Redesigning a minibinder against a Gemmatimonadota peroxiredoxin

The target was a peroxiredoxin from Gemmatimonadota, a member of a family of peroxide-reducing enzymes. Its binding site combined a short helical stretch with several loops, presenting aromatic side chains among polar and charged ones.

Target sequence: MTASVAPSAIPAVGSAAPDFTLASTSGEKVTLSALRGRPVLLAFFPLAFTSTCTAELCAFSDDFDVFGERGVHVLPISVDAVPSLKAFKEHYAMKVELLSDFKREASRAYGVLHEERYHSLRAYFLVDAEGVVRWTHVETVPGQHRSNEEILAEVAKLG

Starting binder, 65 residues: QSFLEEFAPFAPPYVKEIGLELYEKVLREDLKEFFKEIPGIENKSEKEKRKLAKKFIKRQFGLNQ

The predicted pose of the binder on its target:
């Protein structure tokens, strides 16, 4: 299907997380449904190299081992092309791999595409080991992002 | 008209942090990825490709206002 798929509502808690396959900074494609067996944090962010996005992703990188110990895949996603994401990751020496939603397919499927600016909102979806959405948050205040402490508290609720 | 002169008006604010050299390098690589997704790109003139590149840059960096 092409990028003309109509925008979706934000997936409800308890619903199946919309699947996707996205290119990543590792050089591998990531398919969400291939990650069953472990929780996944989808962290949509607007654009690489902006101040709030940098702070958020550096925090994920700083706690990379903490998320790993909890068994959680952290997948930051933006509409940037892979070369921009690689430059972003390299410039800040980030430990996390970044996913490119260049065609806006995942942003549309998750209802977080900002139609006017044509990038994603800042939003979080915690998907459990079975692919079910367990927690969602969409930032409505510019410059705000969830702390790792708050996110890890939601991860702890999975068991 | 040089690449930087043509596209400098669309440079995002973070170019001050990373510099024009890195920005140009990354933008050229991003454009290669963008062009791969355009049917028939190999048959388009350089003028048409530059017009598409400007649309990409404006959209990607929120300059469509």
């Amino acid at each position: 299907m092409t990028a003309s798929v109509a925008p979706s509502a934000i997936p409800a808690v308890g619903s199946a997380a919309p699947d996707f396959t996205l290119a990543s900074t590792s050089g591998e494609k990531v398919t969400l449904s291939a990650l069953r067996g472990r929780p996944v944090l989808l962290a949509f962010f607007p654009l690489a190299f902006t101040s709030t996005c940098t702070a958020e992703l550096c925090a994920f990188s700083d706690d990379f081992d903490v998320f790993g110990e909890r068994g959680v895949h952290v997948l930051p996603i933006s509409v940037d092309a892979v070369p921009s994401l690689k430059a972003f990751k390299e410039h800040y020496a980030m430990k996390v791999e970044l996913l490119s939603d260049f065609k806006r397919e995942a942003s549309r499927a998750y209802g977080v595409l900002h139609e006017e600016r044509y990038h994603s909102l800042r939003a979080y979806f915690l998907v459990d080991a079975e692919g079910v959405v367990r927690w969602t948050h969409v930032e409505t205040v510019p410059g705000q992002h969830r702390s790792n402490e708050e996110i890890l508290a939601e991860v702890a609720k999975l068991g | 008209q040089s690449f930087l002169e043509e596209f400098a008006p669309f440079a995002p604010p973070y170019v001050k942090e990373i510099g024009l050299e890195l920005y140009e390098k990354v933008l050229r690589e991003d454009l290669k990825e963008f062009f791969k997704e355009i049917p028939g790109i190999e048959n388009k003139s350089e003028k048409e490709k530059r017009k598409l590149a400007k649309k990409f840059i404006k959209r990607q960096f929120g300059l469509n206002q």

In the starting model, binder helix 2 lay against target F49, H91 and Y92. Helix 3 ran past target A81, P83 and S84 to F102 and K103, while helix 4 reached V79, D80, F102 and Y118. Every structure and outcome here was computed, and no binding measurement was involved. In each round, a script made replacements in the best design so far, the incumbent, and the variant was compared with it.

Round 1. Q to D at position 60 underperformed in silico. Binder Q60 had hydrogen bonded to target D80 and the backbone of V79, whereas the variant could not be placed on the target with confidence. Aspartate is shorter, cannot donate a hydrogen bond from its charged side chain and may have been repelled by D80. The starting design remained the incumbent.

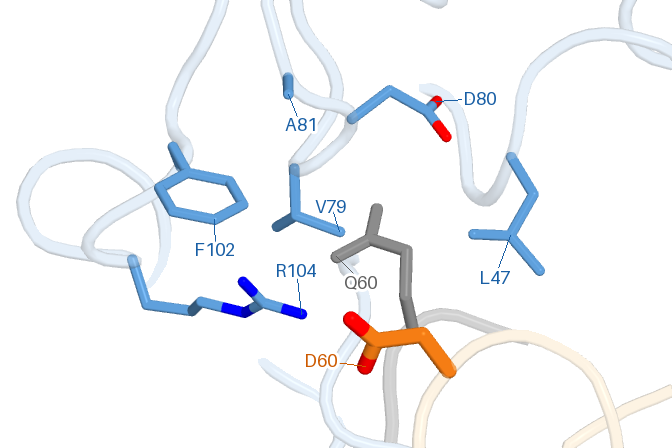
Q to D at position 60 near target V79, D80 and R104, with the old side chain in gray, the new one in orange and target residues in blue. Each close-up shows one of several predicted models, with close polar atoms joined by dashes; the text counts only contacts that most of the models share.

Round 2. With E to Q at position 37 and G to L at position 62, predicted binding was reduced, and both were dropped. Binder E37 had formed a salt bridge with target K103, while G62 had only grazed target R117. No reliable binding arrangement emerged. Losing the charge pair was a plausible cause, but so was the added bulk of leucine.

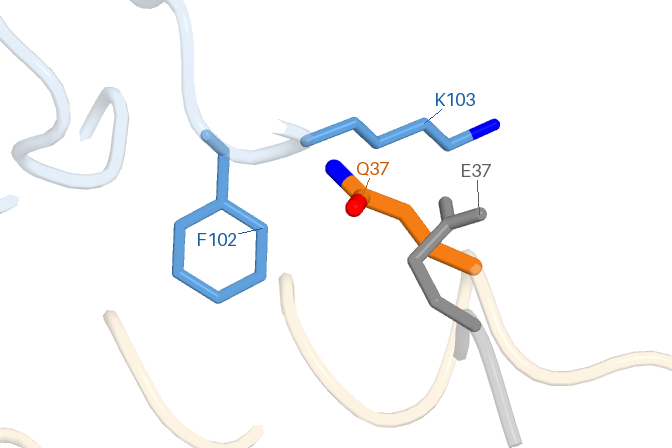
E to Q at position 37, beside target F102 and K103.

Round 3. E to Q at position 33 and N to Y at position 64 gave a design that was superior by the score and became the incumbent. Binder E33 had rested on target A81 and P83; Q33 lay against A81 and V82 and hydrogen bonded to the V82 backbone. Binder N64 had lacked a stable contact, but Y64 packed against target L47 and T50 and hydrogen bonded to the A48 backbone. Both new side chains could donate to backbone oxygens, and either or both may have helped.

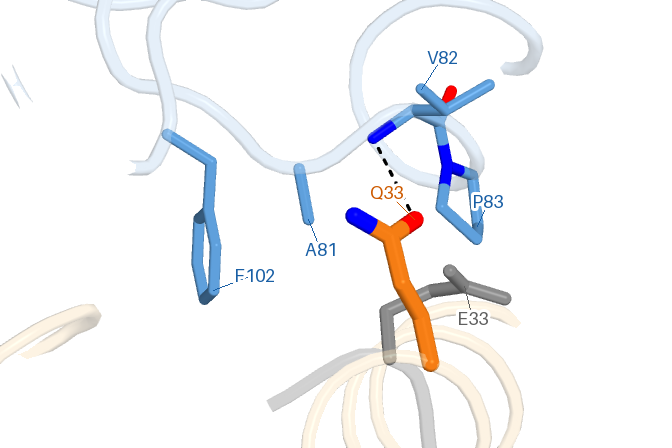
E to Q at position 33, with target A81, V82, P83 and F102.

Round 4. Y to W at position 23 outperformed the incumbent in silico by a wide margin and was kept. Neither residue touched the target consistently. Elsewhere, binder V26 gained contact with target A87, binder R59 moved away from the similarly charged target R104, and binder Q60 lost hydrogen bonds to target V79 and R104. The larger ring may have adjusted the binder's own helix packing, though the contacts offered no direct explanation.

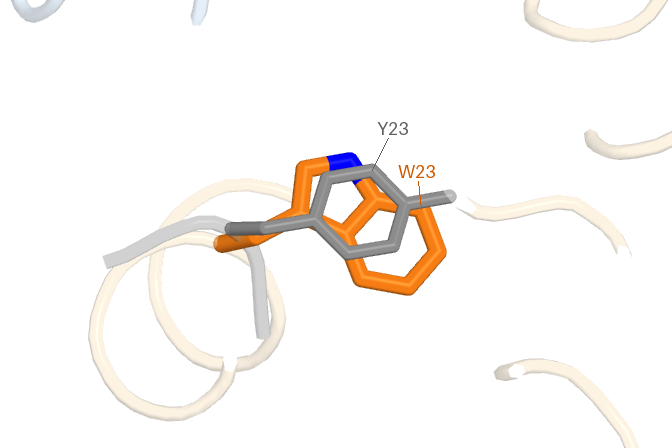
Y to W at position 23, with no target residue near enough to be drawn.

Round 5. Y to W at position 14 was inferior by the score and was not retained. Both rings packed against target F49, but binder V26 lost its contact with target A87, while binder Q60 regained a hydrogen bond to target R104. The bulkier indole may have nudged the binder into a less favorable position.

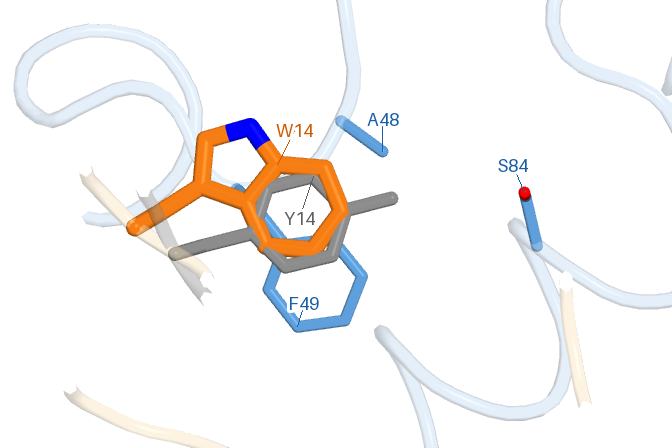
Y to W at position 14, near target A48, F49 and S84.

Round 6. After Y to L at position 64, predicted binding was reduced, so tyrosine stayed. Leucine still reached target L47 but gave up T50 and the hydrogen bond to the A48 backbone, and neighboring binder L63 also lost contact with L47. This loop appeared to suit tyrosine's combination of a broad ring and a hydroxyl better than a purely aliphatic group.

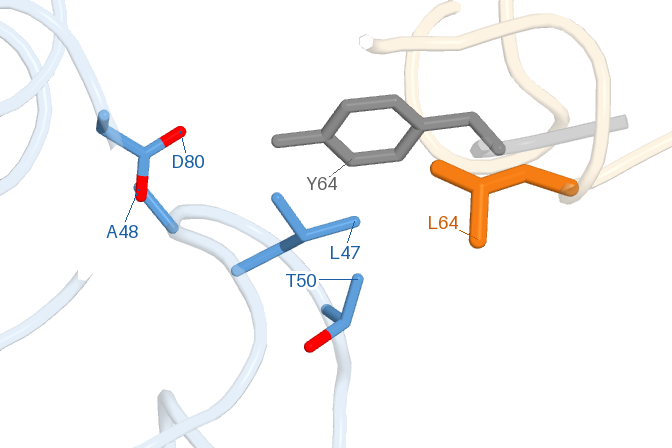
Y to L at position 64, with target L47, A48, T50 and D80.

Round 7. The variant with I to A at position 18 and L to Q at position 63 underperformed heavily in silico and was discarded. Binder I18 had packed against target F49 and H91, which alanine no longer reached. Binder L63 had contacted target L47, R117 and H119; glutamine lost L47 but hydrogen bonded to H119 and the R117 backbone. The new polar contacts apparently could not offset the lost hydrophobic packing, although the cost could not be divided between the positions.

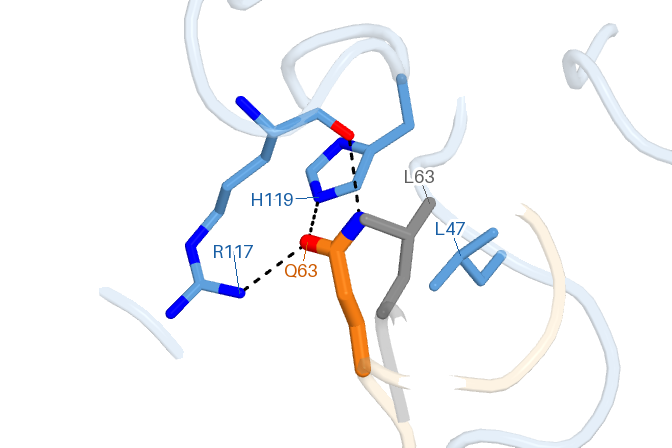
L to Q at position 63, among target L47, R117 and H119.

Round 8. Y to W at position 14, combined with E to A at position 37, was inferior by the score, and the incumbent stood. Binder W14 again met target F49. Alanine gave up the packing of binder E37 against target F102 and K103, along with the K103 salt bridge. Since W14 had already underperformed alone, the cost of removing the acid remained uncertain.

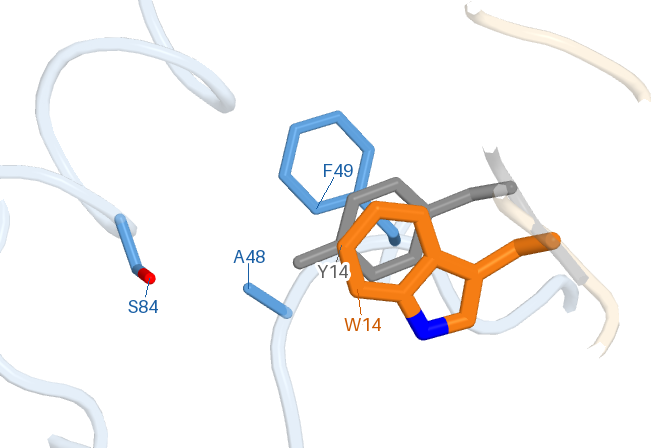
Y to W at position 14, alongside target A48, F49 and S84.

Round 9. E to Q at position 29 left predicted binding essentially unchanged, and the incumbent kept glutamate. Both side chains rested on target P83. That contact probably depended on their similar shape, with little role for charge.

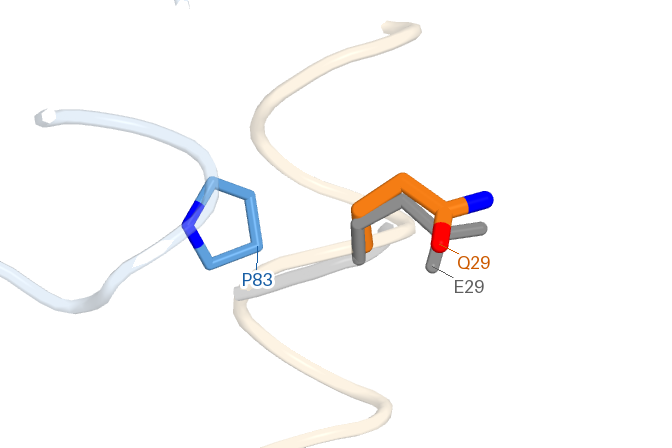
E to Q at position 29, next to target P83.

Round 10. Together, I to A at position 57, F to Y at position 61 and Y to N at position 64 underperformed in silico, and none was carried forward. Binder position 57 stayed clear of the target, and either ring at 61 only brushed target S84. Binder N64 contacted target L47 and T50 but lacked the hydrogen bond to A48. That loss echoed round 6, though the other replacements may also have disturbed the binder's fold.

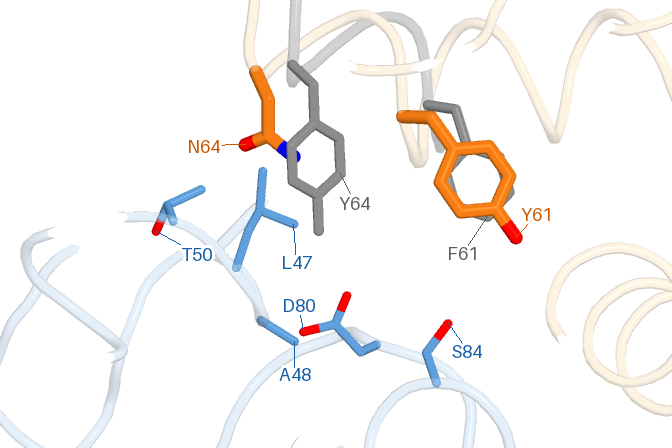
Y to N at position 64 and F to Y at position 61, with target L47, A48, T50, D80 and S84.

Round 11. Predicted binding was sharply reduced by Q to E at position 60, which was rejected. Binder Q60, whose partners varied between models, hydrogen bonded to target D80 in this comparison; glutamate instead formed a salt bridge with target R104. Both acids had now fared poorly here, suggesting that negative charge near D80 was costly even with an arginine available to pair with it.

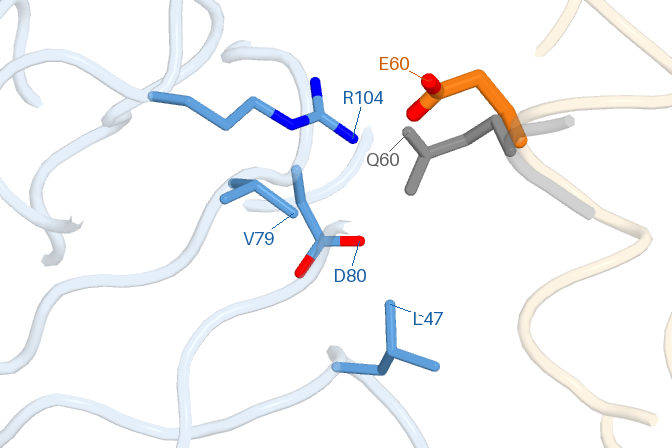
Q to E at position 60, near target L47, V79, D80 and R104.

Round 12. Q to D at position 33, R to W at position 59 and Y to L at position 64 produced a far inferior design by the score, which was set aside. Binder D33 touched only target P83, abandoning A81, V82, F102 and the backbone hydrogen bond. Binder W59 contacted target Y118 as arginine had, and L64 again lacked the bond to target A48. Losing backbone anchors in two places may have explained the drop, but the effect of W59 could not be separated.

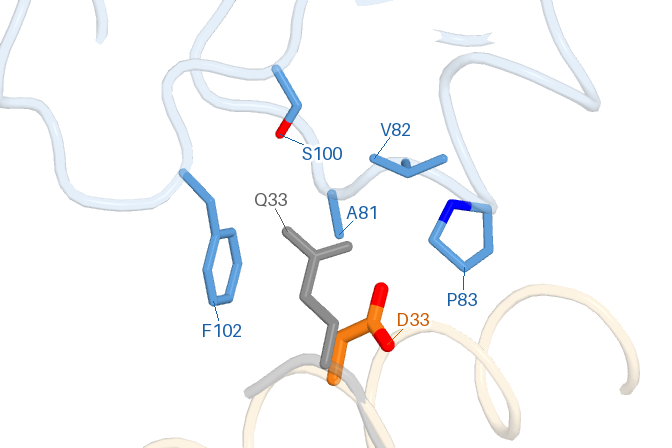
Q to D at position 33, with target A81, V82, P83, S100 and F102.

Round 13. Y to A at position 14 strongly underperformed in silico, and tyrosine was retained. Alanine still touched target F49, but farther away binder V26 lost target P83 and binder E37 lost its salt bridge to target K103. With the larger tryptophan also inferior, tyrosine seemed to be the size that best seated the rest of the interface.

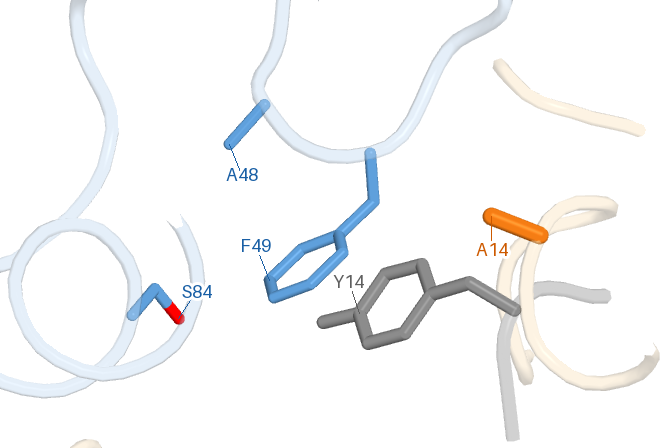
Y to A at position 14, near target A48, F49 and S84.

Round 14. With E to L at position 17, L to I at position 31 and G to K at position 62, predicted binding was improved, and the variant became the incumbent. Binder L17 traded a hydrogen bond to target Y92 for glancing contacts with F49, H91 and Y92. Binder position 31 made no lasting target contact, and K62 just brushed target R117. Leucine may have suited the aromatic patch, or replacing glycine may have steadied helix 4, but these faint contacts did not identify the cause.

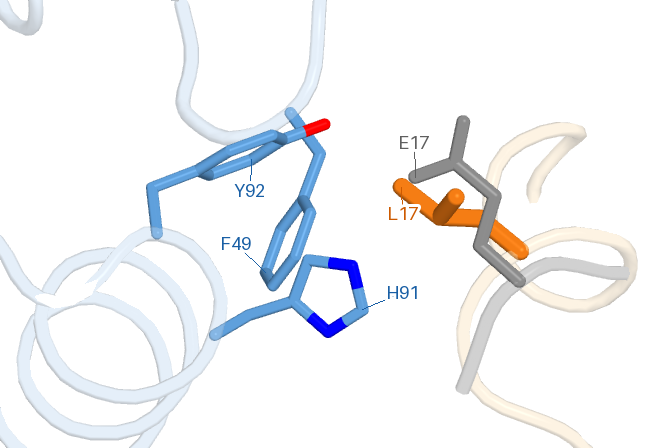
E to L at position 17, facing target F49, H91 and Y92.

Round 15. Y to W at position 14, V to A at position 15 and L to K at position 22 were together about level by the score, so the incumbent remained. Binder W14 kept the contact with target F49, position 15 stayed off the target, and K22 grazed target E90. The accompanying replacements or the new incumbent may have offset tryptophan's earlier penalty.

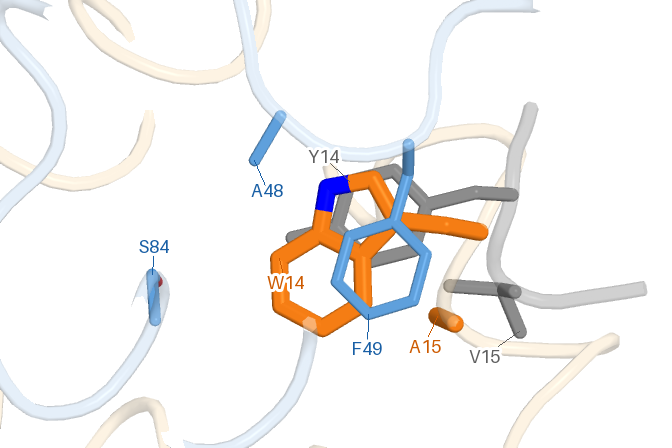
Y to W at position 14 and V to A at position 15, with target A48, F49 and S84.

Round 16. F to L at position 56 reduced predicted binding and was not adopted. Leucine still packed against target F102, though binder V26 lost target A87. An aromatic ring probably covered F102, or supported the surrounding binder helices, better than the smaller side chain.

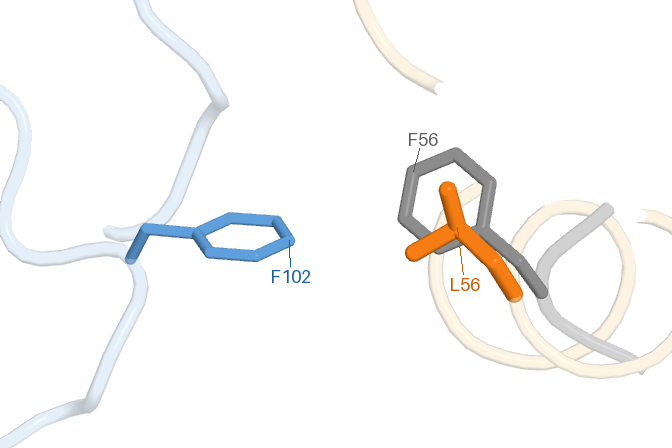
F to L at position 56, against target F102.

Round 17. The combination of V to P at position 26, E to Q at position 29 and E to D at position 37 was much inferior by the score and was dropped. Binder V26 had packed against target P83, S84 and A87, and binder E37 had paired with target K103; the variant's placement was too uncertain to read contacts from. Q29 alone had made little difference, so suspicion fell on proline distorting helix 3 or the shorter acid falling short of K103.

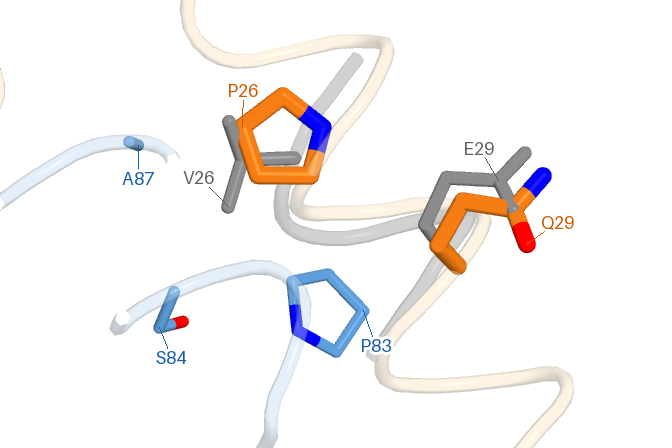
V to P at position 26 and E to Q at position 29, beside target P83, S84 and A87.

Round 18. Y to W at position 14, L to E at position 17 and K to E at position 55 greatly reduced predicted binding, leaving the incumbent in place. Binder W14 still met target F49, E17 recovered its hydrogen bond to target Y92, and position 55 had no regular target partner. The result fitted a preference for leucine at 17, but neither that replacement nor the charge reversal was isolated, and the contacts did not explain so large a drop.

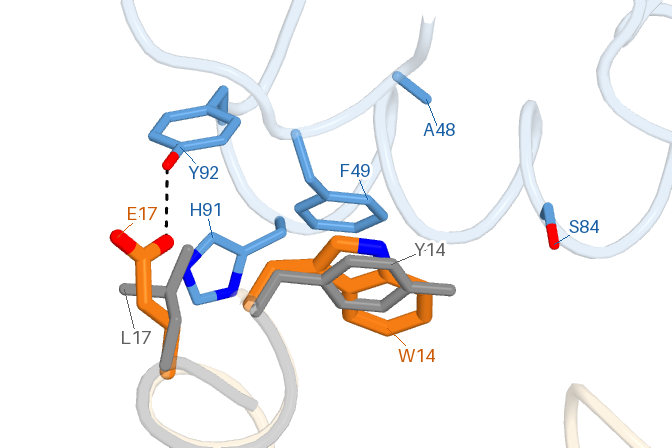
Y to W at position 14 and L to E at position 17, with target A48, F49, S84, H91 and Y92.

Round 19. On its own, Q to D at position 33 underperformed by a large margin in silico and was rejected. As in round 12, aspartate contacted only target P83, losing A81, F102 and the hydrogen bond to the V82 backbone. Binder E37 also lost target F102. The spot appeared to need glutamine's reach and neutral amide, neither of which a short acid could supply.

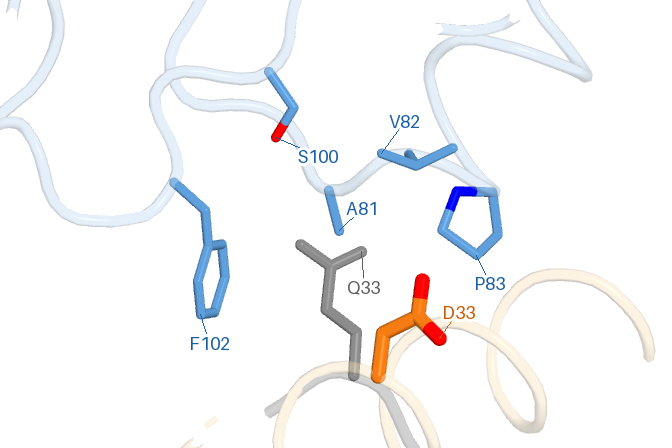
Q to D at position 33, near target A81, V82, P83, S100 and F102.

The best design overall was the incumbent from round 14, carrying L17, W23, I31, Q33, K62 and Y64. It was far superior to the start by the score, and its interface was predicted with confidence.

Final sequence: QSFLEEFAPFAPPYVKLIGLELWEKVLREDIKQFFKEIPGIENKSEKEKRKLAKKFIKRQFKLYQ

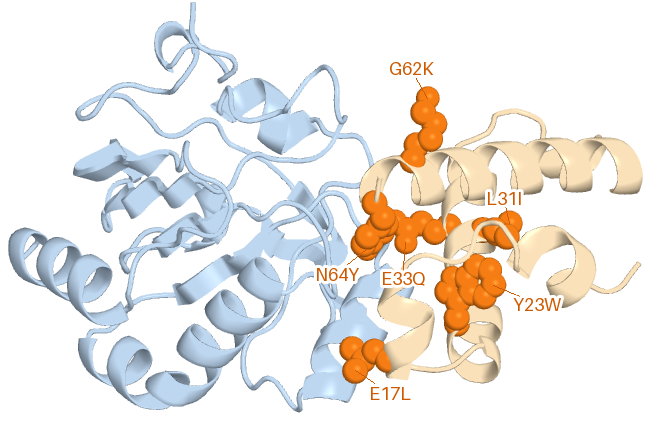
The whole final complex, with the target in pale blue, the binder in pale orange and side chains that differ from the start as orange spheres.

For this target, the predictions favored hydrophobic packing combined with hydrogen bonds to the target backbone. The clearest preferences were for binder Y14 on target F49, binder F56 on target F102, binder Q33 bonding to target V82, and binder Y64 covering target L47 and T50 while bonding to A48. Behind the interface, tryptophan was strongly preferred to tyrosine at binder position 23.

Evidence from combined replacements, and therefore less certain, favored hydrophobic side chains at binder positions 18, 26 and 63, a glutamate at 37 to reach target K103, and L17, I31 and K62 as a set. Binder F34 on target F102 and binder D30 bonding to target S84 also carried the modelled interface but were never varied, while position 29 accepted either glutamate or glutamine.

The predictions argued against an acid at binder position 60, aspartate at 33, smaller side chains at 14, 56 or 64, and probably proline at 26. Tryptophan at 14 never brought a gain, and a new salt bridge or hydrogen bond was not by itself enough to improve predicted binding.